Client: The target is a phage DNA packaging-like protein from Pseudomonadota.

Target sequence: MAALLTLDEAKLHCRIDHDDEDSLLGAMIDAAAASVGDFINAPAPLDDTAPAPVKAAALLLVGDLYANREALVERPLSKNPTFERLLNPYRVYA

Starting minibinder: MSISYEEFLKRLEARGPEIVDDEEEAEMFAEVLIEEVEFNGGSEYVLEELLRILEILLASKRKKEQ

Predicted structure:
Amino acid sequence: MAALLTLDEAKLHCRIDHDDEDSLLGAMIDAAAASVGDFINAPAPLDDTAPAPVKAAALLLVGDLYANREALVERPLSKNPTFERLLNPYRVYA
Amino acid sequence: MSISYEEFLKRLEARGPEIVDDEEEAEMFAEVLIEEVEFNGGSEYVLEELLRILEILLASKRKKEQ
């Protein structure tokens, strides 16, 4: 099962050219996928079949987490309105 | 290389339909990105961030089609 975001994609987005933080980035990818999935109430864990706008939202979140990595704060869903705008059409309403 | 709003729009228009399969979803996706750029006054930081995301999404889409 392929991941929603790959390590290489996260590095490209964050402009990282080294391997020193690979474990941290992996955790951020996992957190972003979980957060996006929770926001849209996804019925299954997100993977590489997710719509491109959902993947874009996850990339934005990883970028945000990486930018604030020293704070390591527990966060609500992204403060960036684009995050919500990308995800709203894919939200599952039960 | 300097990233312009015009270059962003050109790439979004060219790539959006390939990245997002559904035509209506592709239009909505493009509108969301355009609104984000306009809300931020066309800042180069936002333009570069969104263009990078588009490239990542396009590469991902093409890889899945292999």
């Amino acid at each position: 099962m392929a991941a929603l975001l790959t390590l290489d994609e996260a590095k490209l987005h964050c402009r990282i050219d080294h391997d020193d933080e690979d474990s941290l980035l992996g955790a951020m990818i996992d957190a972003a996928a979980a957060s996006v999935g929770d926001f849209i109430n996804a019925p299954a864990p997100l993977d590489d079949t997710a719509p491109a706008p959902v993947k874009a939202a996850a990339l934005l979140l990883v970028g945000d987490l990486y930018a604030n990595r020293e704070a390591l704060v527990e966060r609500p869903l992204s403060k960036n309105p684009t995050f919500e705008r990308l995800l709203n059409p894919y939200r599952v309403y039960a | 290389m300097s990233i312009s709003y015009e270059e962003f729009l050109k790439r979004l228009e060219a790539r959006g339909p390939e990245i997002v399969d559904d035509e209506e979803e592709a239009e909505m996706f493009a509108e969301v990105l355009i609104e984000e750029v306009e809300f931020n006054g066309g800042s180069e930081y936002v333009l570069e961030e969104l263009l990078r995301i588009l490239e990542i999404l396009l590469a991902s889409k093409r890889k899945k089609e292999q």

Consultant: All structures and outcomes here are computed predictions, plausible but unverified by measurement.

Client: Does F29M+I56H make this a better or a worse binder?

Consultant: A far worse binder, the predictions say. In the starting design, binder F29 rests on target P53 and L86, and binder I56 on target E9, L12, H13 and L59. The variant has no reliable placement. A polar histidine may suit that largely nonpolar patch poorly, though losing the phenyl ring could also matter.

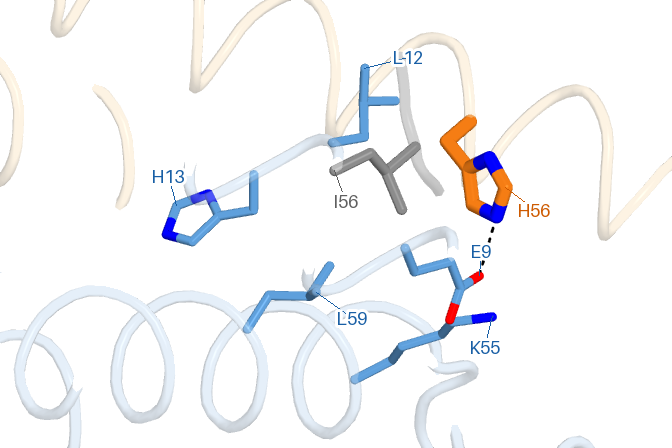
I56H beside target E9, L12, H13, K55 and L59, with the old side chain gray, the new one orange and target residues blue. The close-ups each come from a single predicted structure, whose polar contacts are dashed; the discussion ignores those that don't recur across predictions.

Client: After M28Y+F39R, does the binder attach better?

Consultant: Yes, it is predicted to attach better. Binder Y28 keeps methionine's contact with target P89 and adds a hydrogen bond to the target's R85 backbone. Binder R39 reaches target P81, whereas phenylalanine has no steady contact. Either could help, and both enter the parent sequence, the best design so far.

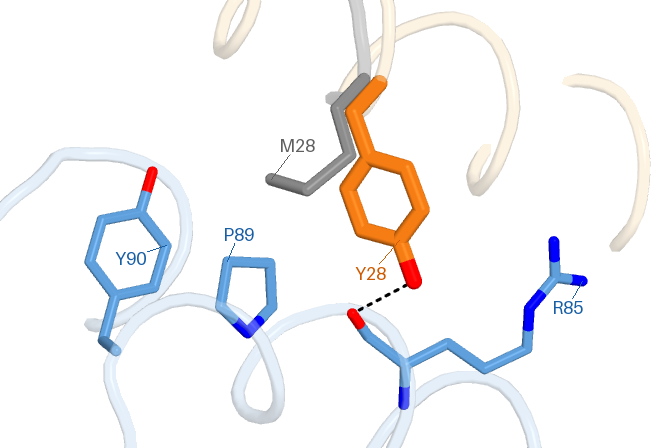
M28Y beside target R85, P89 and Y90.

Client: What's the binding outcome of R39A+I53L+L57Y+K64E?

Consultant: A large predicted reduction, with no dependable pose. In the parent, binder I53 nestles among target H13, A56, L59 and L60, and binder L57 against target A52 and K55. Reshaping them may spoil the fit. The design also removes the arginine touching target P81 and puts an acid where binder K64 hydrogen-bonds to the backbone of the target's acidic D48.

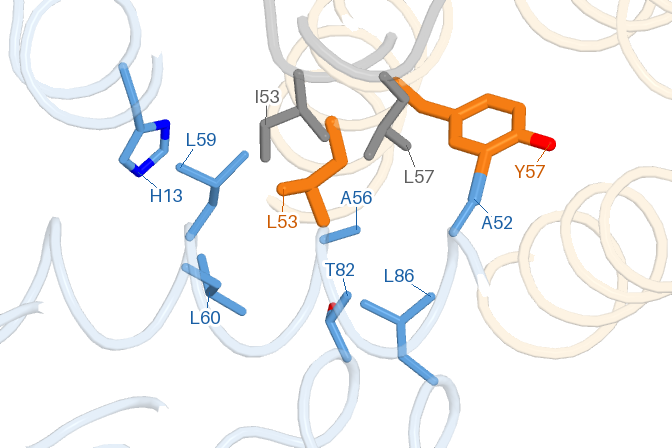
I53L and L57Y beside target H13, A52, A56, L59 and L60.

Client: What's the likely effect of E25D+F29A+E35D+E49P?

Consultant: Likely a large loss in predicted binding, leaving the pose uncertain. Shorter acids may miss binder E25's hydrogen bond to target Y90 and binder E35's salt bridge to target R85. Alanine removes the ring at binder position 29, and proline may disturb the helix where binder E49 meets target H13.

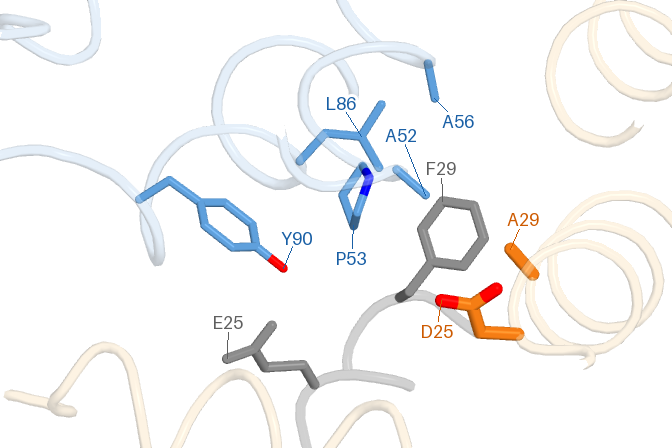
F29A and E25D, overlaid on the parent's pose, near target P53, L86 and Y90.

Client: Is V20Y+F29M+I53W+S60W stronger or weaker than the parent sequence?

Consultant: Much weaker, by prediction, with no settled pose. In the parent, binder V20 and F29 share target P53, binder I53 is closely surrounded, and binder S60 only grazes target E9 and K55. The large new rings may crowd the interface, but no single substitution can be blamed.

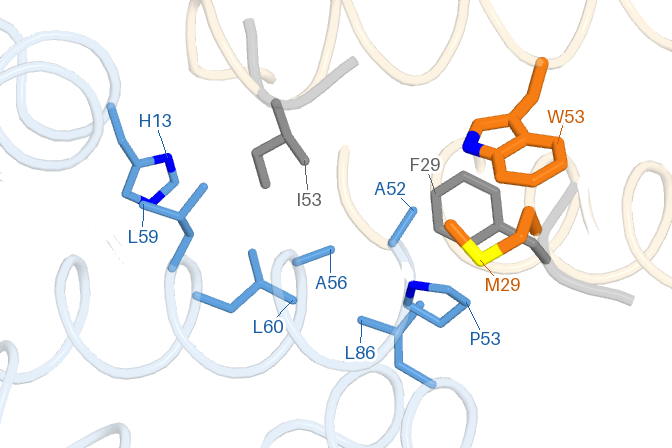
F29M and I53W beside target H13, P53, A56, L59, L60 and L86.

Client: Does E35Q+L57W make a better or a worse binder?

Consultant: A far worse predicted binder, which cannot be placed reliably. Glutamine lacks the charge for the salt bridge to target R85, and tryptophan may be too bulky for leucine's place against target A52 and K55.

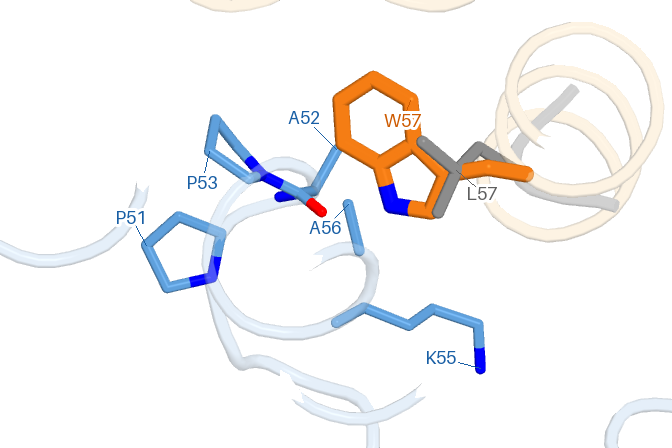
L57W, overlaid on the parent's pose, near target A52, K55 and A56.

Client: With R52Q+L57K, does it attach better than before?

Consultant: No, it is expected to attach far less well, and its pose is unresolved. Binder R52 hydrogen-bonds to the target's H13 backbone and lies against target R15 despite their like charges. Glutamine would relieve that repulsion but might lose the bond, while L57K brings a positive charge toward target K55.

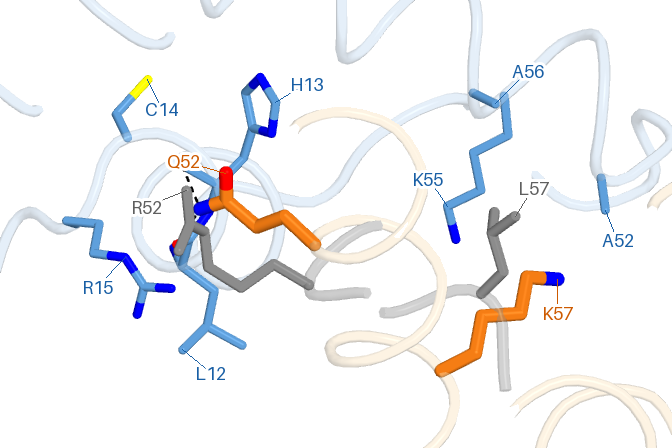
R52Q and L57K beside target H13, R15, A52 and K55.

Client: What's the binding outcome of M1H+K10R+G16T+L47M?

Consultant: A predicted improvement, and all four join the parent sequence. None of these positions steadily touches the target before or after. Elsewhere, binder V32 gains contact with target T82 and binder L57 with target A56, while binder E25 loses its packing against target Y90. These shifts do not clearly explain the gain.

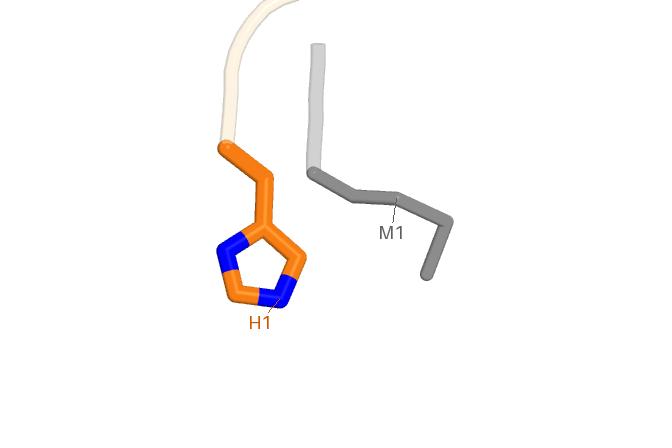
M1H, with no target residue close enough to draw.

Client: What's the likely effect of F29Y+V32L?

Consultant: Likely a large loss in modelled binding. Binder Y29 keeps target P53 and hydrogen-bonds to target Y90, but gives up target A56 and L86. Binder L32 keeps target R85 but loses target T82 and L86. The hydrogen bonds from binder E25 and Y28 also go, as does binder V20's contact. The larger side chains may unseat this nonpolar patch, at a cost the new bond cannot repay.

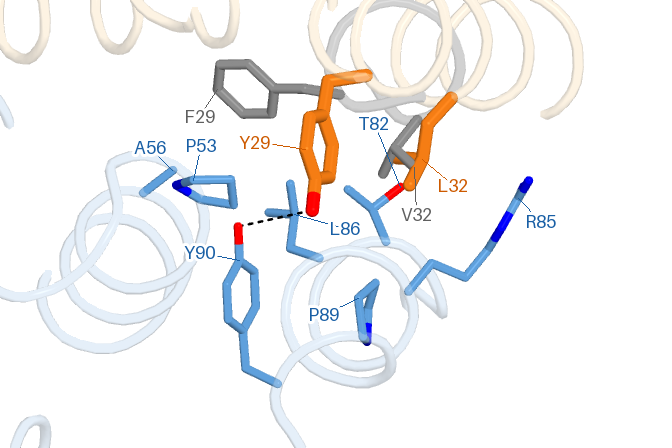
F29Y and V32L beside target P53, A56, T82, R85, L86 and Y90.

Client: Is V20E+E36D stronger or weaker than the parent sequence?

Consultant: Far weaker in the predictions, with no trustworthy pose. V20E puts a charge where valine meets the target's nonpolar P53, which is plausibly costly. E36D shortens the acid that hydrogen-bonds to target T82. This design alone cannot separate their effects.

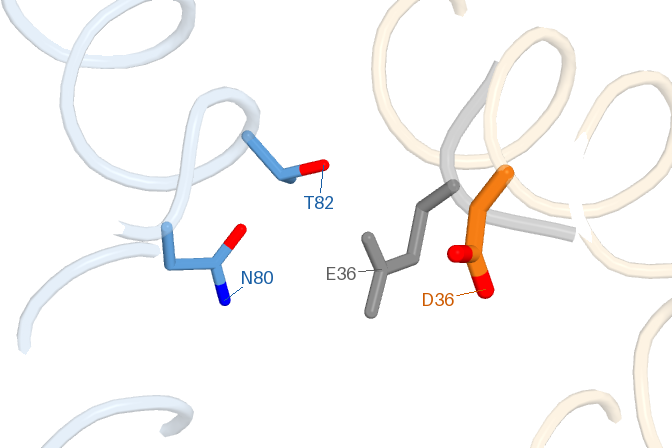
E36D, overlaid on the parent's pose, near target N80 and T82.

Client: Does Y28F+R39P give a better or a worse binder?

Consultant: A worse binder, as modelled. Binder F28 touches target L86 and P89 but, lacking the hydroxyl, loses the bond to target R85. Binder P39 loses target P81 and may strain its helix. Binder R52's hydrogen bond and V20's contact disappear too, suggesting a wider disturbance.

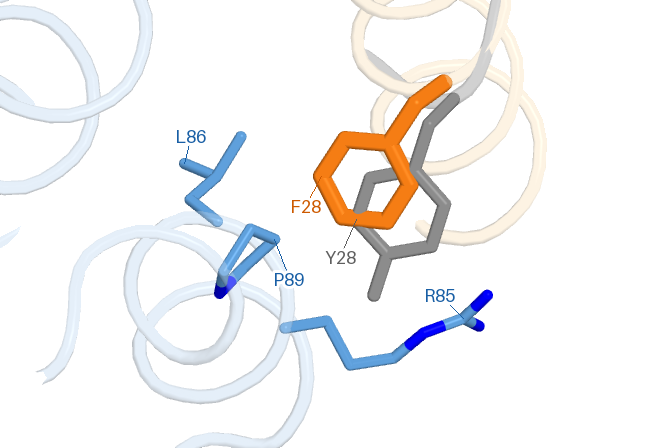
Y28F beside target R85, L86 and P89.

Client: After I53Y+I56N, does the binder attach better?

Consultant: No, predicted attachment is far poorer, with no clear pose. Both binder isoleucines lie against target H13 and L59. Tyrosine may overfill that patch, while asparagine offers it a polar amide in place of hydrocarbon.

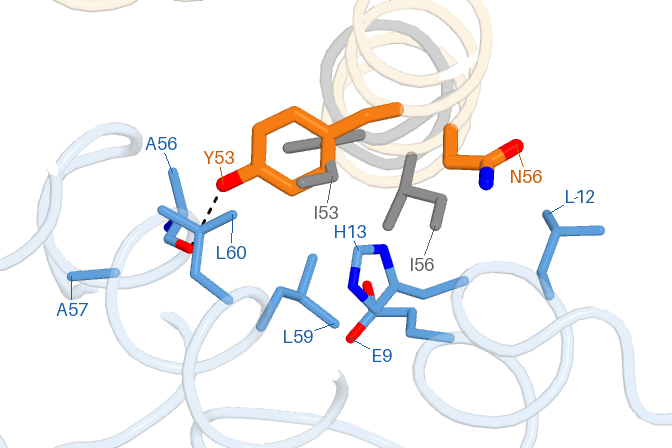
I53Y and I56N beside target L12, H13, A56, L59 and L60.

Client: What's the binding outcome of E25W+K64E?

Consultant: A large computed reduction, and the placement is uncertain. Tryptophan cannot accept a hydrogen bond from target Y90 as glutamate can. K64E replaces the lysine bonded to the target's D48 backbone with a charge that this aspartate may repel.

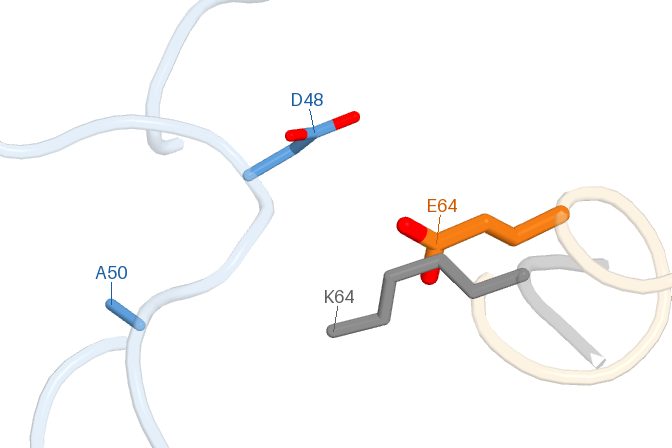
K64E beside target D48 and A50.

Client: What's the likely effect of E36D+E49R?

Consultant: Likely a gain in predicted binding, and both enter the parent sequence. Binder R49 keeps the contact with target H13 and adds a salt bridge to target D64, a plausible source of the gain, though not an isolated one. Binder D36 still hydrogen-bonds to target T82. Binder R39 now does too, although it nears the target's positive R85. Since aspartate is tolerated here, V20E looks the likelier culprit in V20E+E36D.

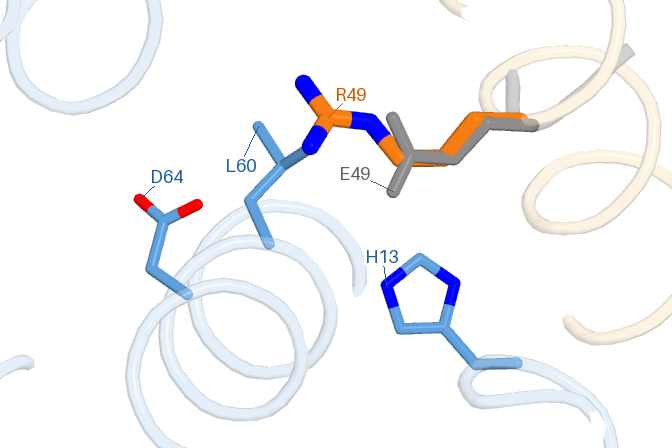
E49R beside target H13, L60 and D64.

Client: Is E25W+F29I+R52L+S60V stronger or weaker than the parent sequence?

Consultant: Much weaker, the predictions say, with no reliable arrangement. It removes the side chains hydrogen-bonding to target Y90 and H13, and the ring lying on target P53, A56 and L86. Valine also replaces the serine near the target's charged E9 and K55. Extra hydrophobicity seems a poor replacement for specific fit.

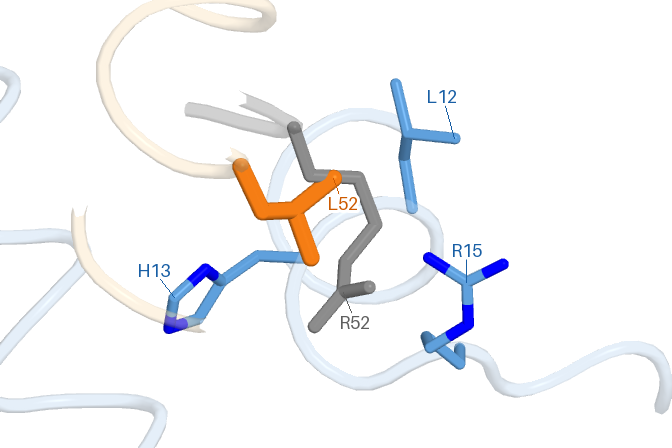
R52L beside target L12, H13 and R15.

Client: Does E23P+N40S make a better or a worse binder?

Consultant: Neither; predicted binding stays comparable. Both positions lack steady target contact before and after, which may explain the tolerance. The parent sequence stays.

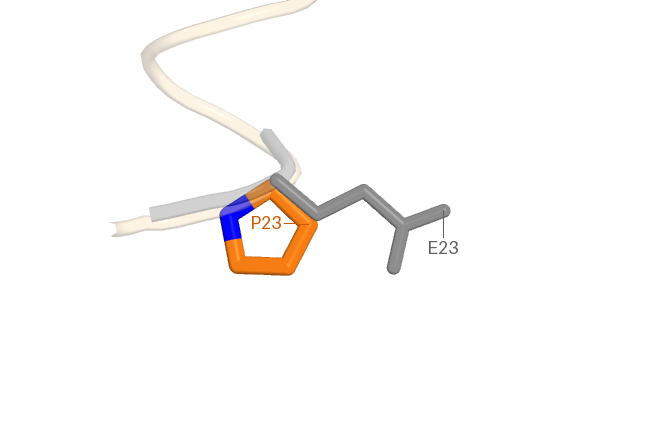
E23P, with no target residue close enough to draw.

Client: With D36P+I56F, does it attach better?

Consultant: No, it is expected to attach far less well, with no convincing placement. In the parent, binder D36 hydrogen-bonds to target T82, and binder I56 fits among target E9, L12, H13 and L59. Proline's side chain cannot make that bond and may bend the helix. Phenylalanine is still nonpolar, but its broad ring may not fit isoleucine's space.

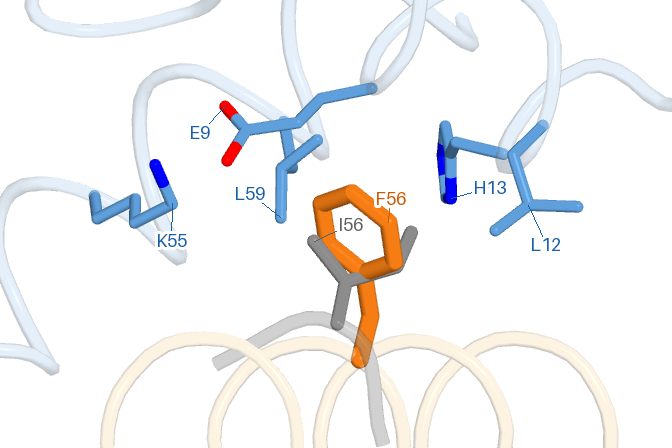
I56F beside target E9, L12, H13, K55 and L59.

Client: What's the binding outcome of Y5F+K63R?

Consultant: No meaningful shift is predicted, so neither is kept. Binder position 5 has no steady target contact either way. Binder R63 forms a salt bridge to target E9 that lysine does not, but competition from water may leave little net benefit.

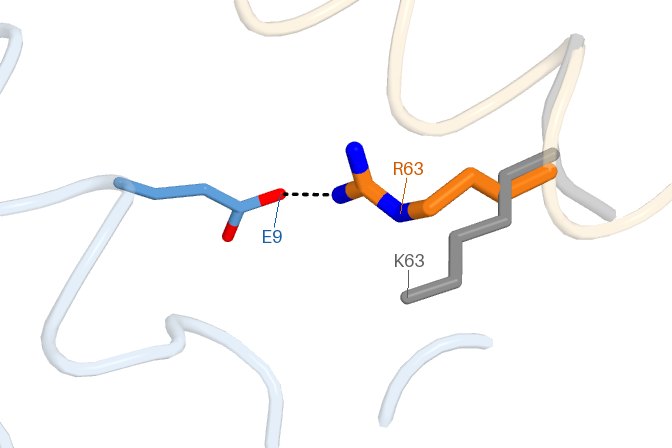
K63R beside target E9.

Client: Which design is best overall?

Consultant: The one carrying M1H+K10R+G16T+M28Y+E36D+F39R+L47M+E49R. It is predicted to bind far better than the starting design, and its interface is modelled with confidence.

Final sequence: HSISYEEFLRRLEARTPEIVDDEEEAEYFAEVLIEDVERNGGSEYVMERLLRILEILLASKRKKEQ

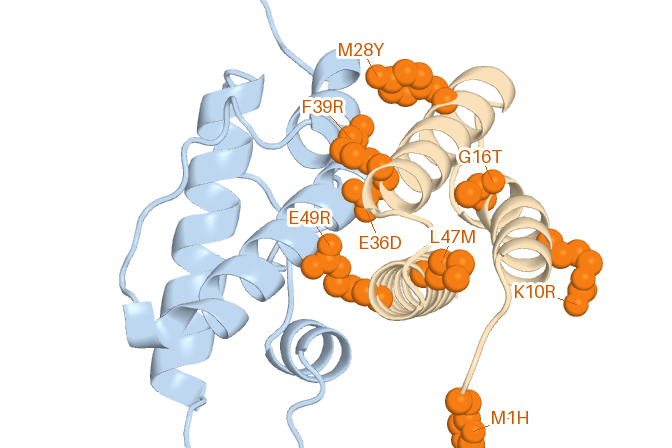
The whole final complex, with the target pale blue, the binder pale orange and side chains that differ from the start as orange spheres.

Client: What does this target want from a binder?

Consultant: The predictions favor a closely fitted nonpolar core. On one binder helix, I53, I56 and L57 cover the target surface around L12, H13, A52, L59 and L60. On another, binder F29 and V32 meet target L86, while F29 and the loop residue V20 share target P53. Every design that alters these positions fares far worse, though always with more than one substitution, so individual blame is uncertain.

Around that core, they favor specific polar partners: glutamate at binder 25 for target Y90, tyrosine at 28 and glutamate at 35 for target R85, an acid at 36 and arginine at 39 for target T82, arginine at 49 for target D64, arginine at 52 for the target's H13 backbone, and lysine at 64 for the target's D48 backbone.

They argue against added bulk, polarity or charge in the core, proline at helical positions that touch the target, and an acid facing target D48. The predicted gains come from keeping the core intact while changing its polar surroundings or positions outside the interface, though an extra hydrogen bond or salt bridge does not guarantee one.